# Shaping a nanobody against muconolactone Delta-isomerase

The target, bacterial muconolactone Delta-isomerase: MLFSVRLVSRQPPDMSAEAWQQIVAEQYRAVKQLYDSGKIKAIYREVGVGVLAIFEVNDAREMDQIIAGLPMFRYFAETTVHALWDMAPTLASA

The starting nanobody: QVQLVESGGGLVQAGGSLRLSCAASGFTFSSQNMAWYRQAPGKEREWVAAISSVGDTTRYADSVKGRFTISRDNAKNTVYLQMNSLKPEDTAVYYCNVLIFRGRSGYSEYWGQGTQVTVSA

Folding the sequences together gives this model.
């Protein structure tokens, strides 16, 4: 199943820059492995906003488990998820 | 307990082939994407290939495209890496990898012990 996931995060005002950078590094490591393993099909910096990623996962429960398990989950200010279906085969048949 | 055990490494001449295996246990193998990584001496560990849980989607690093094939057998809880047209730069320890997300409990990353591949000129 395909999902678009848009994430916007915010550094807590009482967190040091060093502590925040450690969390960001953990997030990027987790995201890189999701990308390398094929769970993330495509990922983009949404300029001035956050991150937009296209996931391919088994079902909506797995999508929820991944999002909730991300290192930055408790710091997400916005999380937007939409279910998708791949139109490319339909277009190839046109 | 999650375990990943690589095998099939060895010494091979340039242009040769090897097939690596990774036996997995301690998790629902058929629900997880699997990956191969490698680490050459003095270099950082790099991603090589990945395969989806059902085996219908594969991804490869540019350096191995067209030469390496990842596959899996969910009945045997095993992932494979067929390596053809091997080059001296493919010399590395090859690792099997899985990343398992557990919701609010976070995630866990698992690695095998690695298997040495040495490609002689």
């Amino acid at each position: 199943m395909l999902f678009s996931v848009r994430l916007v995060s915010r550094q807590p005002p009482d967190m040091s820059a060093e502590a925040w950078q450690q969390i960001v590094a953990e997030q990027y490591r987790a995201v890189k492995q999701l990308y390398d393993s094929g769970k993330i099909k495509a990922i983009y910096r949404e300029v001035g906003v956050g991150v937009l990623a296209i996931f391919e996962v088994n079902d909506a429960r797995e999508m929820d488990q991944i999002i909730a398990g991300l290192p930055m989950f408790r710091y997400f200010a916005e999380t937007t998820v939409h279910a998708l279906w791949d139109m490319a085969p339909t277009l190839a048949s046109a | 307990q999650v375990q990943l055990v690589e095998s099939g490494g060895g010494l091979v001449q340039a242009g040769g082939s090897l097939r690596l295996s990774c036996a997995a246990s301690g998790f629902t193998f058929s629900s997880q994407n699997m990956a191969w990584y490698r680490q050459a001496p003095g270099k950082e560990r790099e991603w090589v290939a990945a395969i989806s849980s059902v085996g219908d989607t594969t991804r490869y690093a540019d350096s191995v495209k067209g030469r390496f094939t990842i596959s899996r057998d969910n009945a045997k809880n095993t992932v494979y890496l067929q390596m053809n047209s091997l080059k001296p730069e493919d010399t590395a320890v090859y690792y099997c990898n899985v990343l398992i997300f557990r919701g609010r409990s976070g995630y866990s990353e698992y690695w095998g012990q690695g298997t040495q591949v040495t490609v002689s000129a």

The site includes the target's helical residues A30 and Q33 to S37, the loop at G38 and K39, and a strand running into a loop from E56 to N58. A further patch, largely nonpolar, lies between Q65 and F73. Residues are numbered sequentially along each chain, not by an antibody scheme, and belong to the nanobody unless marked as the target's.

All structures and outcomes here come from computation, not from measurement.

## CDR3, CDR2 and the target's helices

In predicted binding, is the variant with G106→M and Y107→F an improvement or a regression over the starting design?

Prediction: A large regression, with no reliable docking. In the starting CDR3, G106 grazes target G69 and Y107 rests on target A30 and P71. The loop may need glycine's flexibility, tyrosine's hydroxyl, or both.

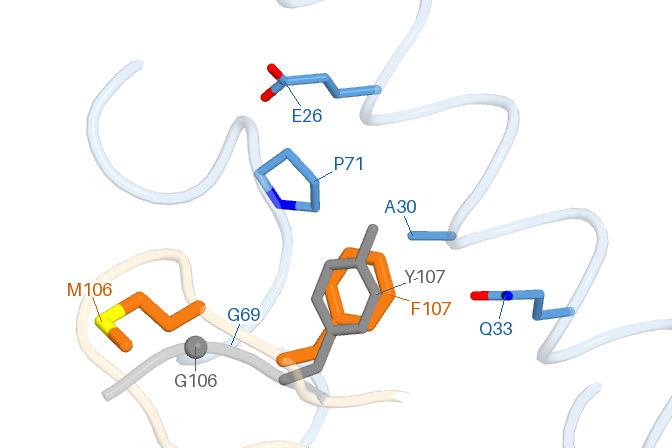
Y107→F and G106→M near target A30, G69 and P71, with old side chains gray, new ones orange and target residues blue. Each close-up shows one of several predicted models, with close polar atoms joined by dashes; a bond that most other predictions lack is treated as absent in the text.

Does predicted binding survive R59→L and Y107→L intact?

Prediction: No, it weakens sharply, and the model cannot place the nanobody with confidence. R59, in CDR2, originally hydrogen-bonds to both the backbone and side chain of target Y35. Leucine cannot make such bonds, and at 107 it offers no flat ring to target A30 and P71. Either loss could be responsible.

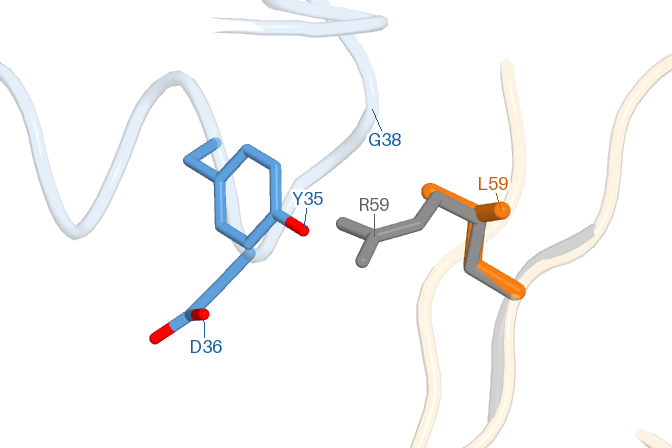
R59→L, laid onto the earlier design's pose, beside target Y35, D36 and G38.

What happens to modelled binding with F101→L and G103→Y?

Prediction: It gets much weaker, leaving no dependable pose. F101 sits in the nonpolar patch of target L34, I66, G69 and L70, while G103 bonds backbone to backbone with target Q65 and G69. Leucine may underfill the patch, and tyrosine may obstruct the close backbone approach.

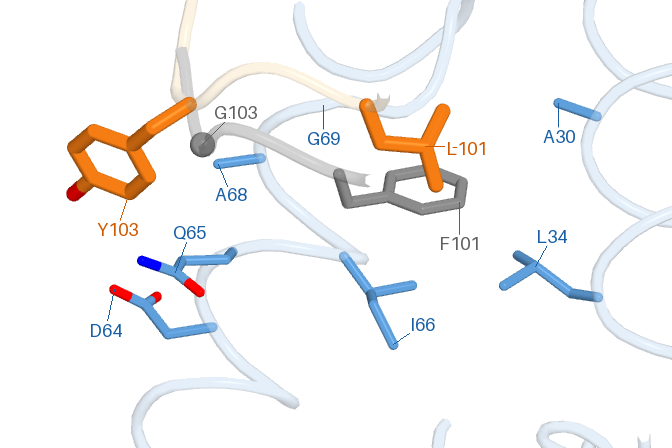
F101→L and G103→Y among target L34, Q65, I66 and G69.

How is predicted binding affected by L99→Q and S105→G?

Prediction: Positively. In CDR3, L99 only packs against target Q33 and L34. Glutamine still leans on target Q33 and adds hydrogen bonds to it and to the backbone of target A30, so an amide plausibly suits this partly polar spot. Position 105 has no lasting contact in either form, and R59 stops packing on target Y35. Both mutations are carried forward.

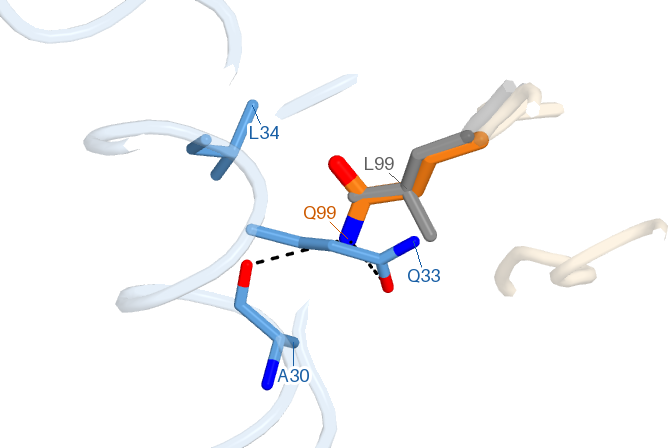
L99→Q beside target A30, Q33 and L34.

## CDR1 and the target's loops

Are N33→R and G106→E a predicted improvement or a regression over the best design so far?

Prediction: A severe regression, without a convincing complex. N33, in CDR1, hydrogen-bonds to the backbone of target S37 and touches target K39. Arginine would bring bulk and a like charge close to that lysine. Glutamate, meanwhile, replaces the flexible glycine near target G69, so the cause is ambiguous.

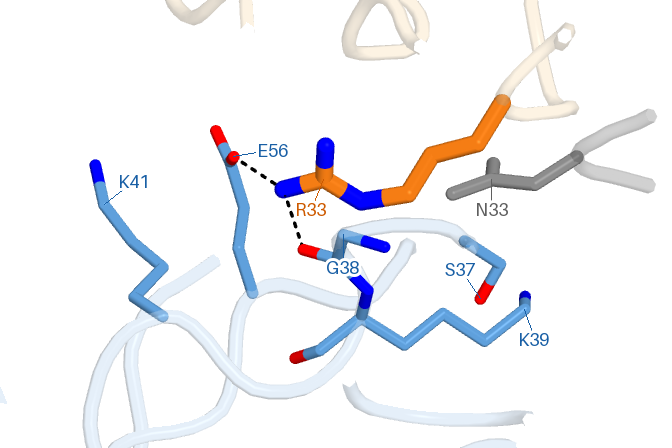
N33→R near target S37, G38 and K39.

Does modelled binding come through S31→T and G55→R intact?

Prediction: Yes, and it improves. Position 31 keeps its backbone hydrogen bond to target N58, and 55, in CDR2, has no persistent contact before or after. The gains lie elsewhere: V54 now packs against target E56 and V57, and framework Y37 against target D36. The nanobody may have settled slightly differently, though neither mutation can be singled out. Both stay.

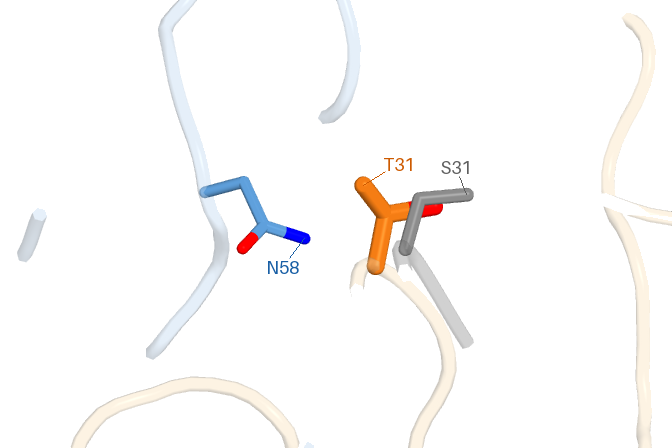
S31→T beside target N58.

## CDR3 and the flanking CDR2 contacts

What happens to predicted binding if we go with Q99→L and G105→S?

Prediction: It gets weaker. In the best design so far, Q99 hydrogen-bonds to the backbone of target A30 and L34, whereas leucine merely packs against target Q33 and L34. R59 also loses its bond to the backbone of target D36. This reversal supports the Q99 and G105 pair without separating them.

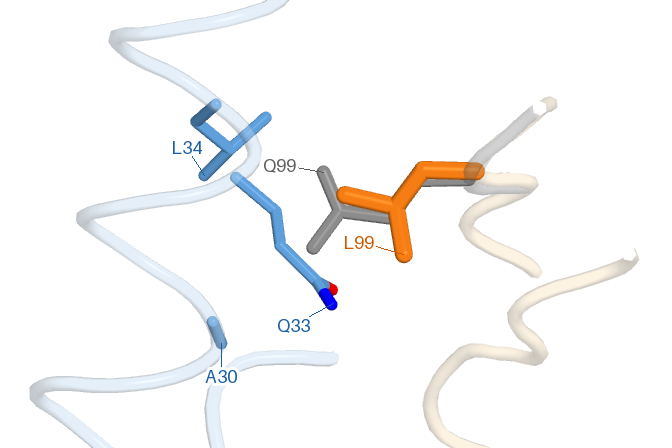
Q99→L beside target A30, Q33 and L34.

How do S53→T and F101→Y affect computed binding?

Prediction: Very negatively. In CDR2, threonine preserves serine's hydrogen bond to target N58. Tyrosine at 101 holds on to target L34 and I66 but loses target G69 and L70, perhaps because its hydroxyl fits poorly in a nonpolar patch. Y37 also lets go of target D36, and V54 of target V57, and threonine's extra methyl could share the blame.

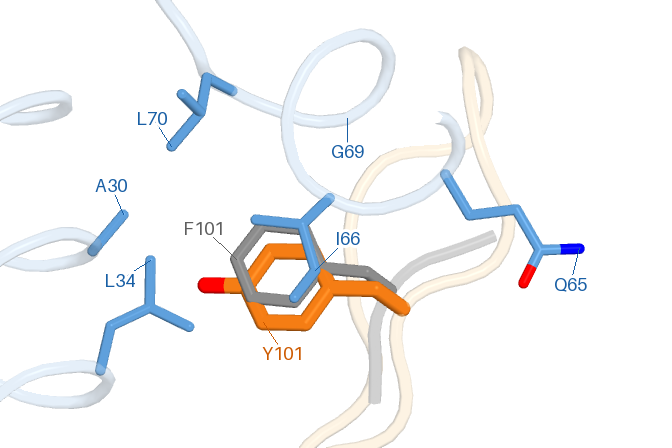
F101→Y among target L34, I66, G69 and L70.

In predicted binding, is the variant with R104→V and E109→R a step forward or back?

Prediction: A step back. R104 lies against target F73, while the shorter valine only brushes target A68. At the base of CDR3, R109 packs on target Q33 as glutamate does and adds a hydrogen bond, and Y107 gains one to target E26. These additions apparently do not offset the losses, which include Y37's packing on target D36 and Q99's bond to target L34.

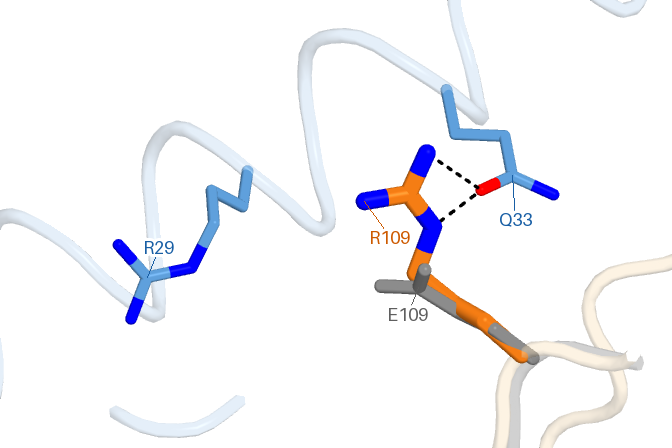
E109→R near target R29 and Q33.

Does predicted binding survive R59→W and Y107→S intact?

Prediction: No, it falls steeply, and no trustworthy pose emerges. Tryptophan is unlikely to reproduce arginine's flexible reach to the backbone of target Y35 and D36. Serine is probably too small to cover target A30 and P71. Again the two positions change together, so their roles remain entangled.

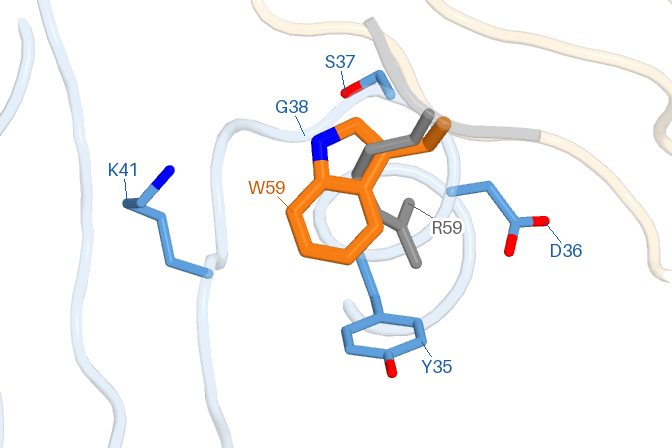
R59→W near target Y35, D36 and S37.

## CDR1 and the stem of CDR3

What happens to modelled binding with Q32→E and M34→I?

Prediction: It improves. Q32, in CDR1, has no regular partner, but glutamate forms a salt bridge with target K39. That is a plausible source of the gain, despite the like charge of target E62 nearby and R59's lost packing on target Y35. Position 34 makes no consistent contact either way, though isoleucine could help indirectly. Both mutations are kept.

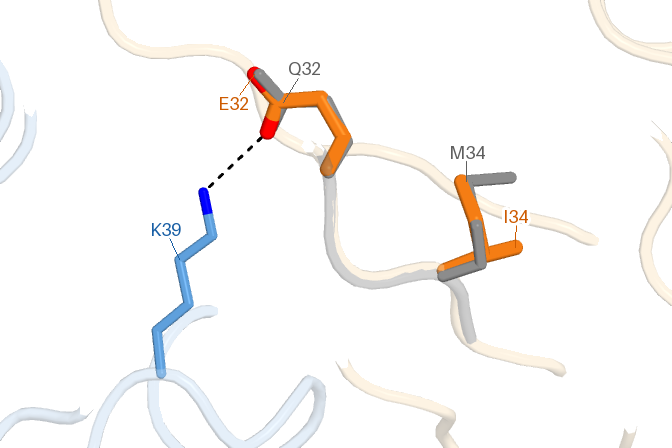
Q32→E and M34→I, shown with target K39.

How is predicted binding affected by T31→S and Q99→L?

Prediction: Negatively. Serine keeps the backbone bond to target N58. Leucine keeps the packing on target Q33 and L34 but gives up glutamine's bonds to the target backbone. N97's hydrogen bond to target Q33 and a salt bridge that R55 has by now formed with target E56 also disappear, although R59 and E109 regain contacts. Leucine at 99 loses ground even with G105 retained, which points toward the amide.

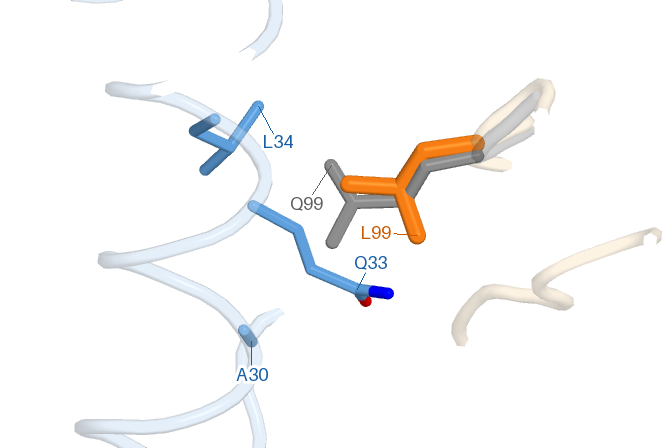
Q99→L next to target A30, Q33 and L34.

Are N33→P and Q99→Y a predicted improvement or a regression?

Prediction: A large regression, with the nanobody's placement left uncertain. Proline cannot donate N33's hydrogen bond to the backbone of target S37 and may distort CDR1. Tyrosine may be too bulky for the space where Q99 reaches target A30 and L34.

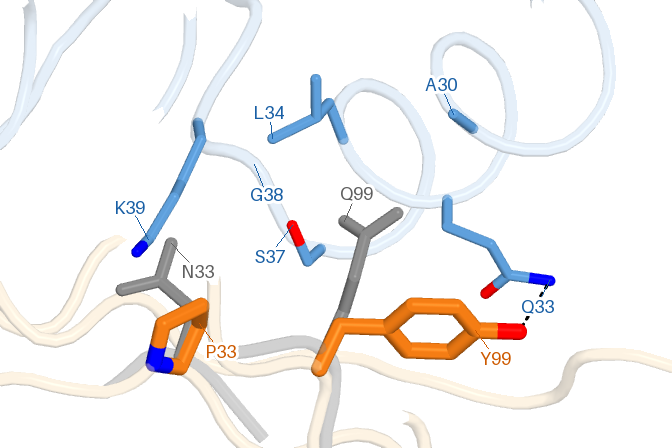
Q99→Y and N33→P along target A30, Q33, L34, S37 and K39.

Does computed binding come through T31→S and N97→S intact?

Prediction: Yes, it is about the same. Position 31 still bonds to target N58 through its backbone, and serine at 97, where CDR3 begins, takes over the hydrogen bond to target Q33. T31→S thus appears tolerable, which strengthens the case against Q99→L in their earlier pairing. The best design so far keeps T31 and N97.

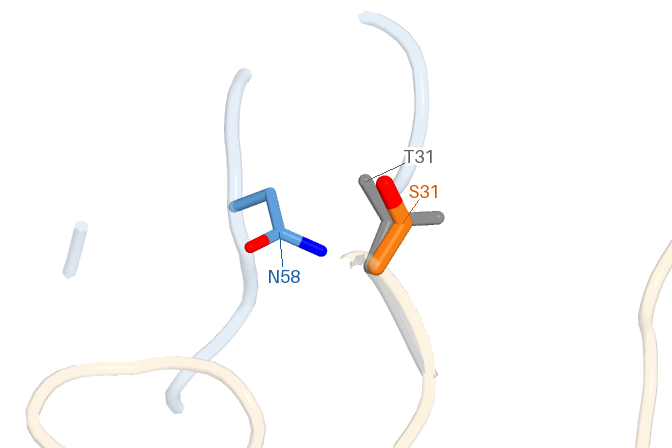
T31→S next to target N58.

## Close approaches by CDR1 and CDR3

What happens to predicted binding if we go with N33→G and G103→S?

Prediction: It gets far weaker. Glycine at 33 loses the bond to target S37 and scarcely reaches that residue or target K39. Serine at 103 packs on target Q65 but forfeits the backbone bonds to target Q65 and G69. R59 trades its bond to target D36 for more contact with target Y35, and E109 bonds to target Q33, evidently without making up the difference.

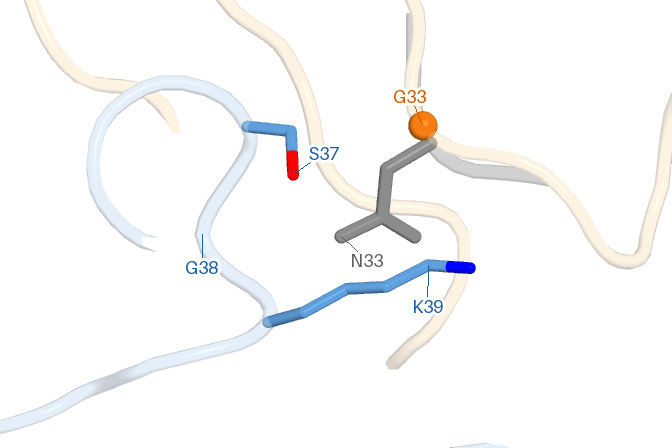
N33→G beside target S37, G38 and K39.

How do G103→A and E109→D affect modelled binding?

Prediction: Negatively. Alanine loses glycine's backbone bonds and only skims target Q65, while aspartate at 109 swaps packing on target Q33 for a hydrogen bond. Even a methyl group seems too much at 103, perhaps because the loop needs a turn that favors glycine, though aspartate may also contribute.

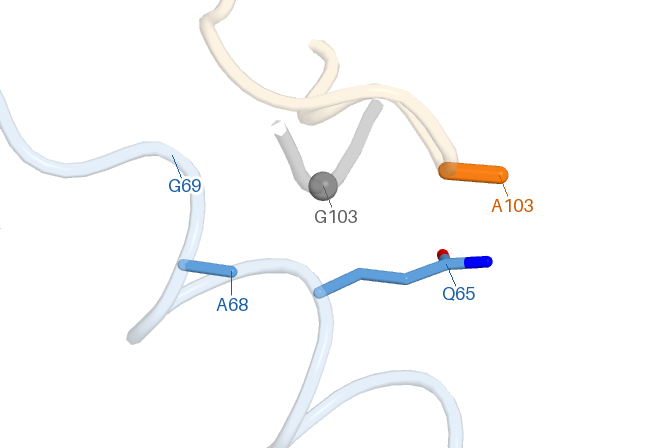
G103→A near target Q65, A68 and G69.

## The whole interface

The best design overall carries S31→T, Q32→E, M34→I, G55→R, L99→Q and S105→G. Its modelled interface is confident, and it is predicted to bind far better than the start.

Its sequence: QVQLVESGGGLVQAGGSLRLSCAASGFTFSTENIAWYRQAPGKEREWVAAISSVRDTTRYADSVKGRFTISRDNAKNTVYLQMNSLKPEDTAVYYCNVQIFRGRGGYSEYWGQGTQVTVSA

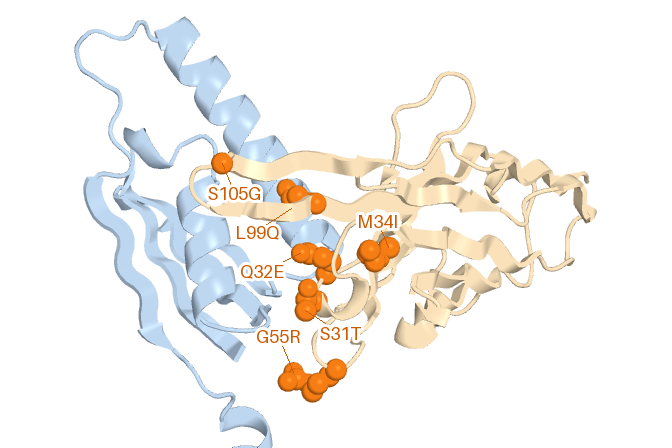
The final complex, with the target pale blue, the nanobody pale orange and side chains that differ from the start as orange spheres.

What does this target want? Because every variant pairs two mutations, preferences at single positions are inferences. In CDR3, the predictions favor glutamine at 99 to bond with the target's helix backbone, phenylalanine at 101 for the nonpolar patch, and glycine at 103 to approach target Q65 and G69. They also support keeping G106, and Y107 over target A30 and P71.

In CDR1 and CDR2, they favor an acid at 32 facing target K39, asparagine at 33 against target S37, and arginine at 59 for the backbone of target Y35 and D36. S53, V54 and R55 engage the target from E56 to N58, while framework Y37 and W47 hold target D36. Positions 31 and 97 appear to accept alternative small polar side chains.

The predictions argue against any side chain at 103, leucine or tyrosine at 99 or 101, and replacing N33 or R59 with residues unable to keep their bonds to the target backbone. A new hydrogen bond at 109 is not enough to favor a variant that loses established contacts elsewhere.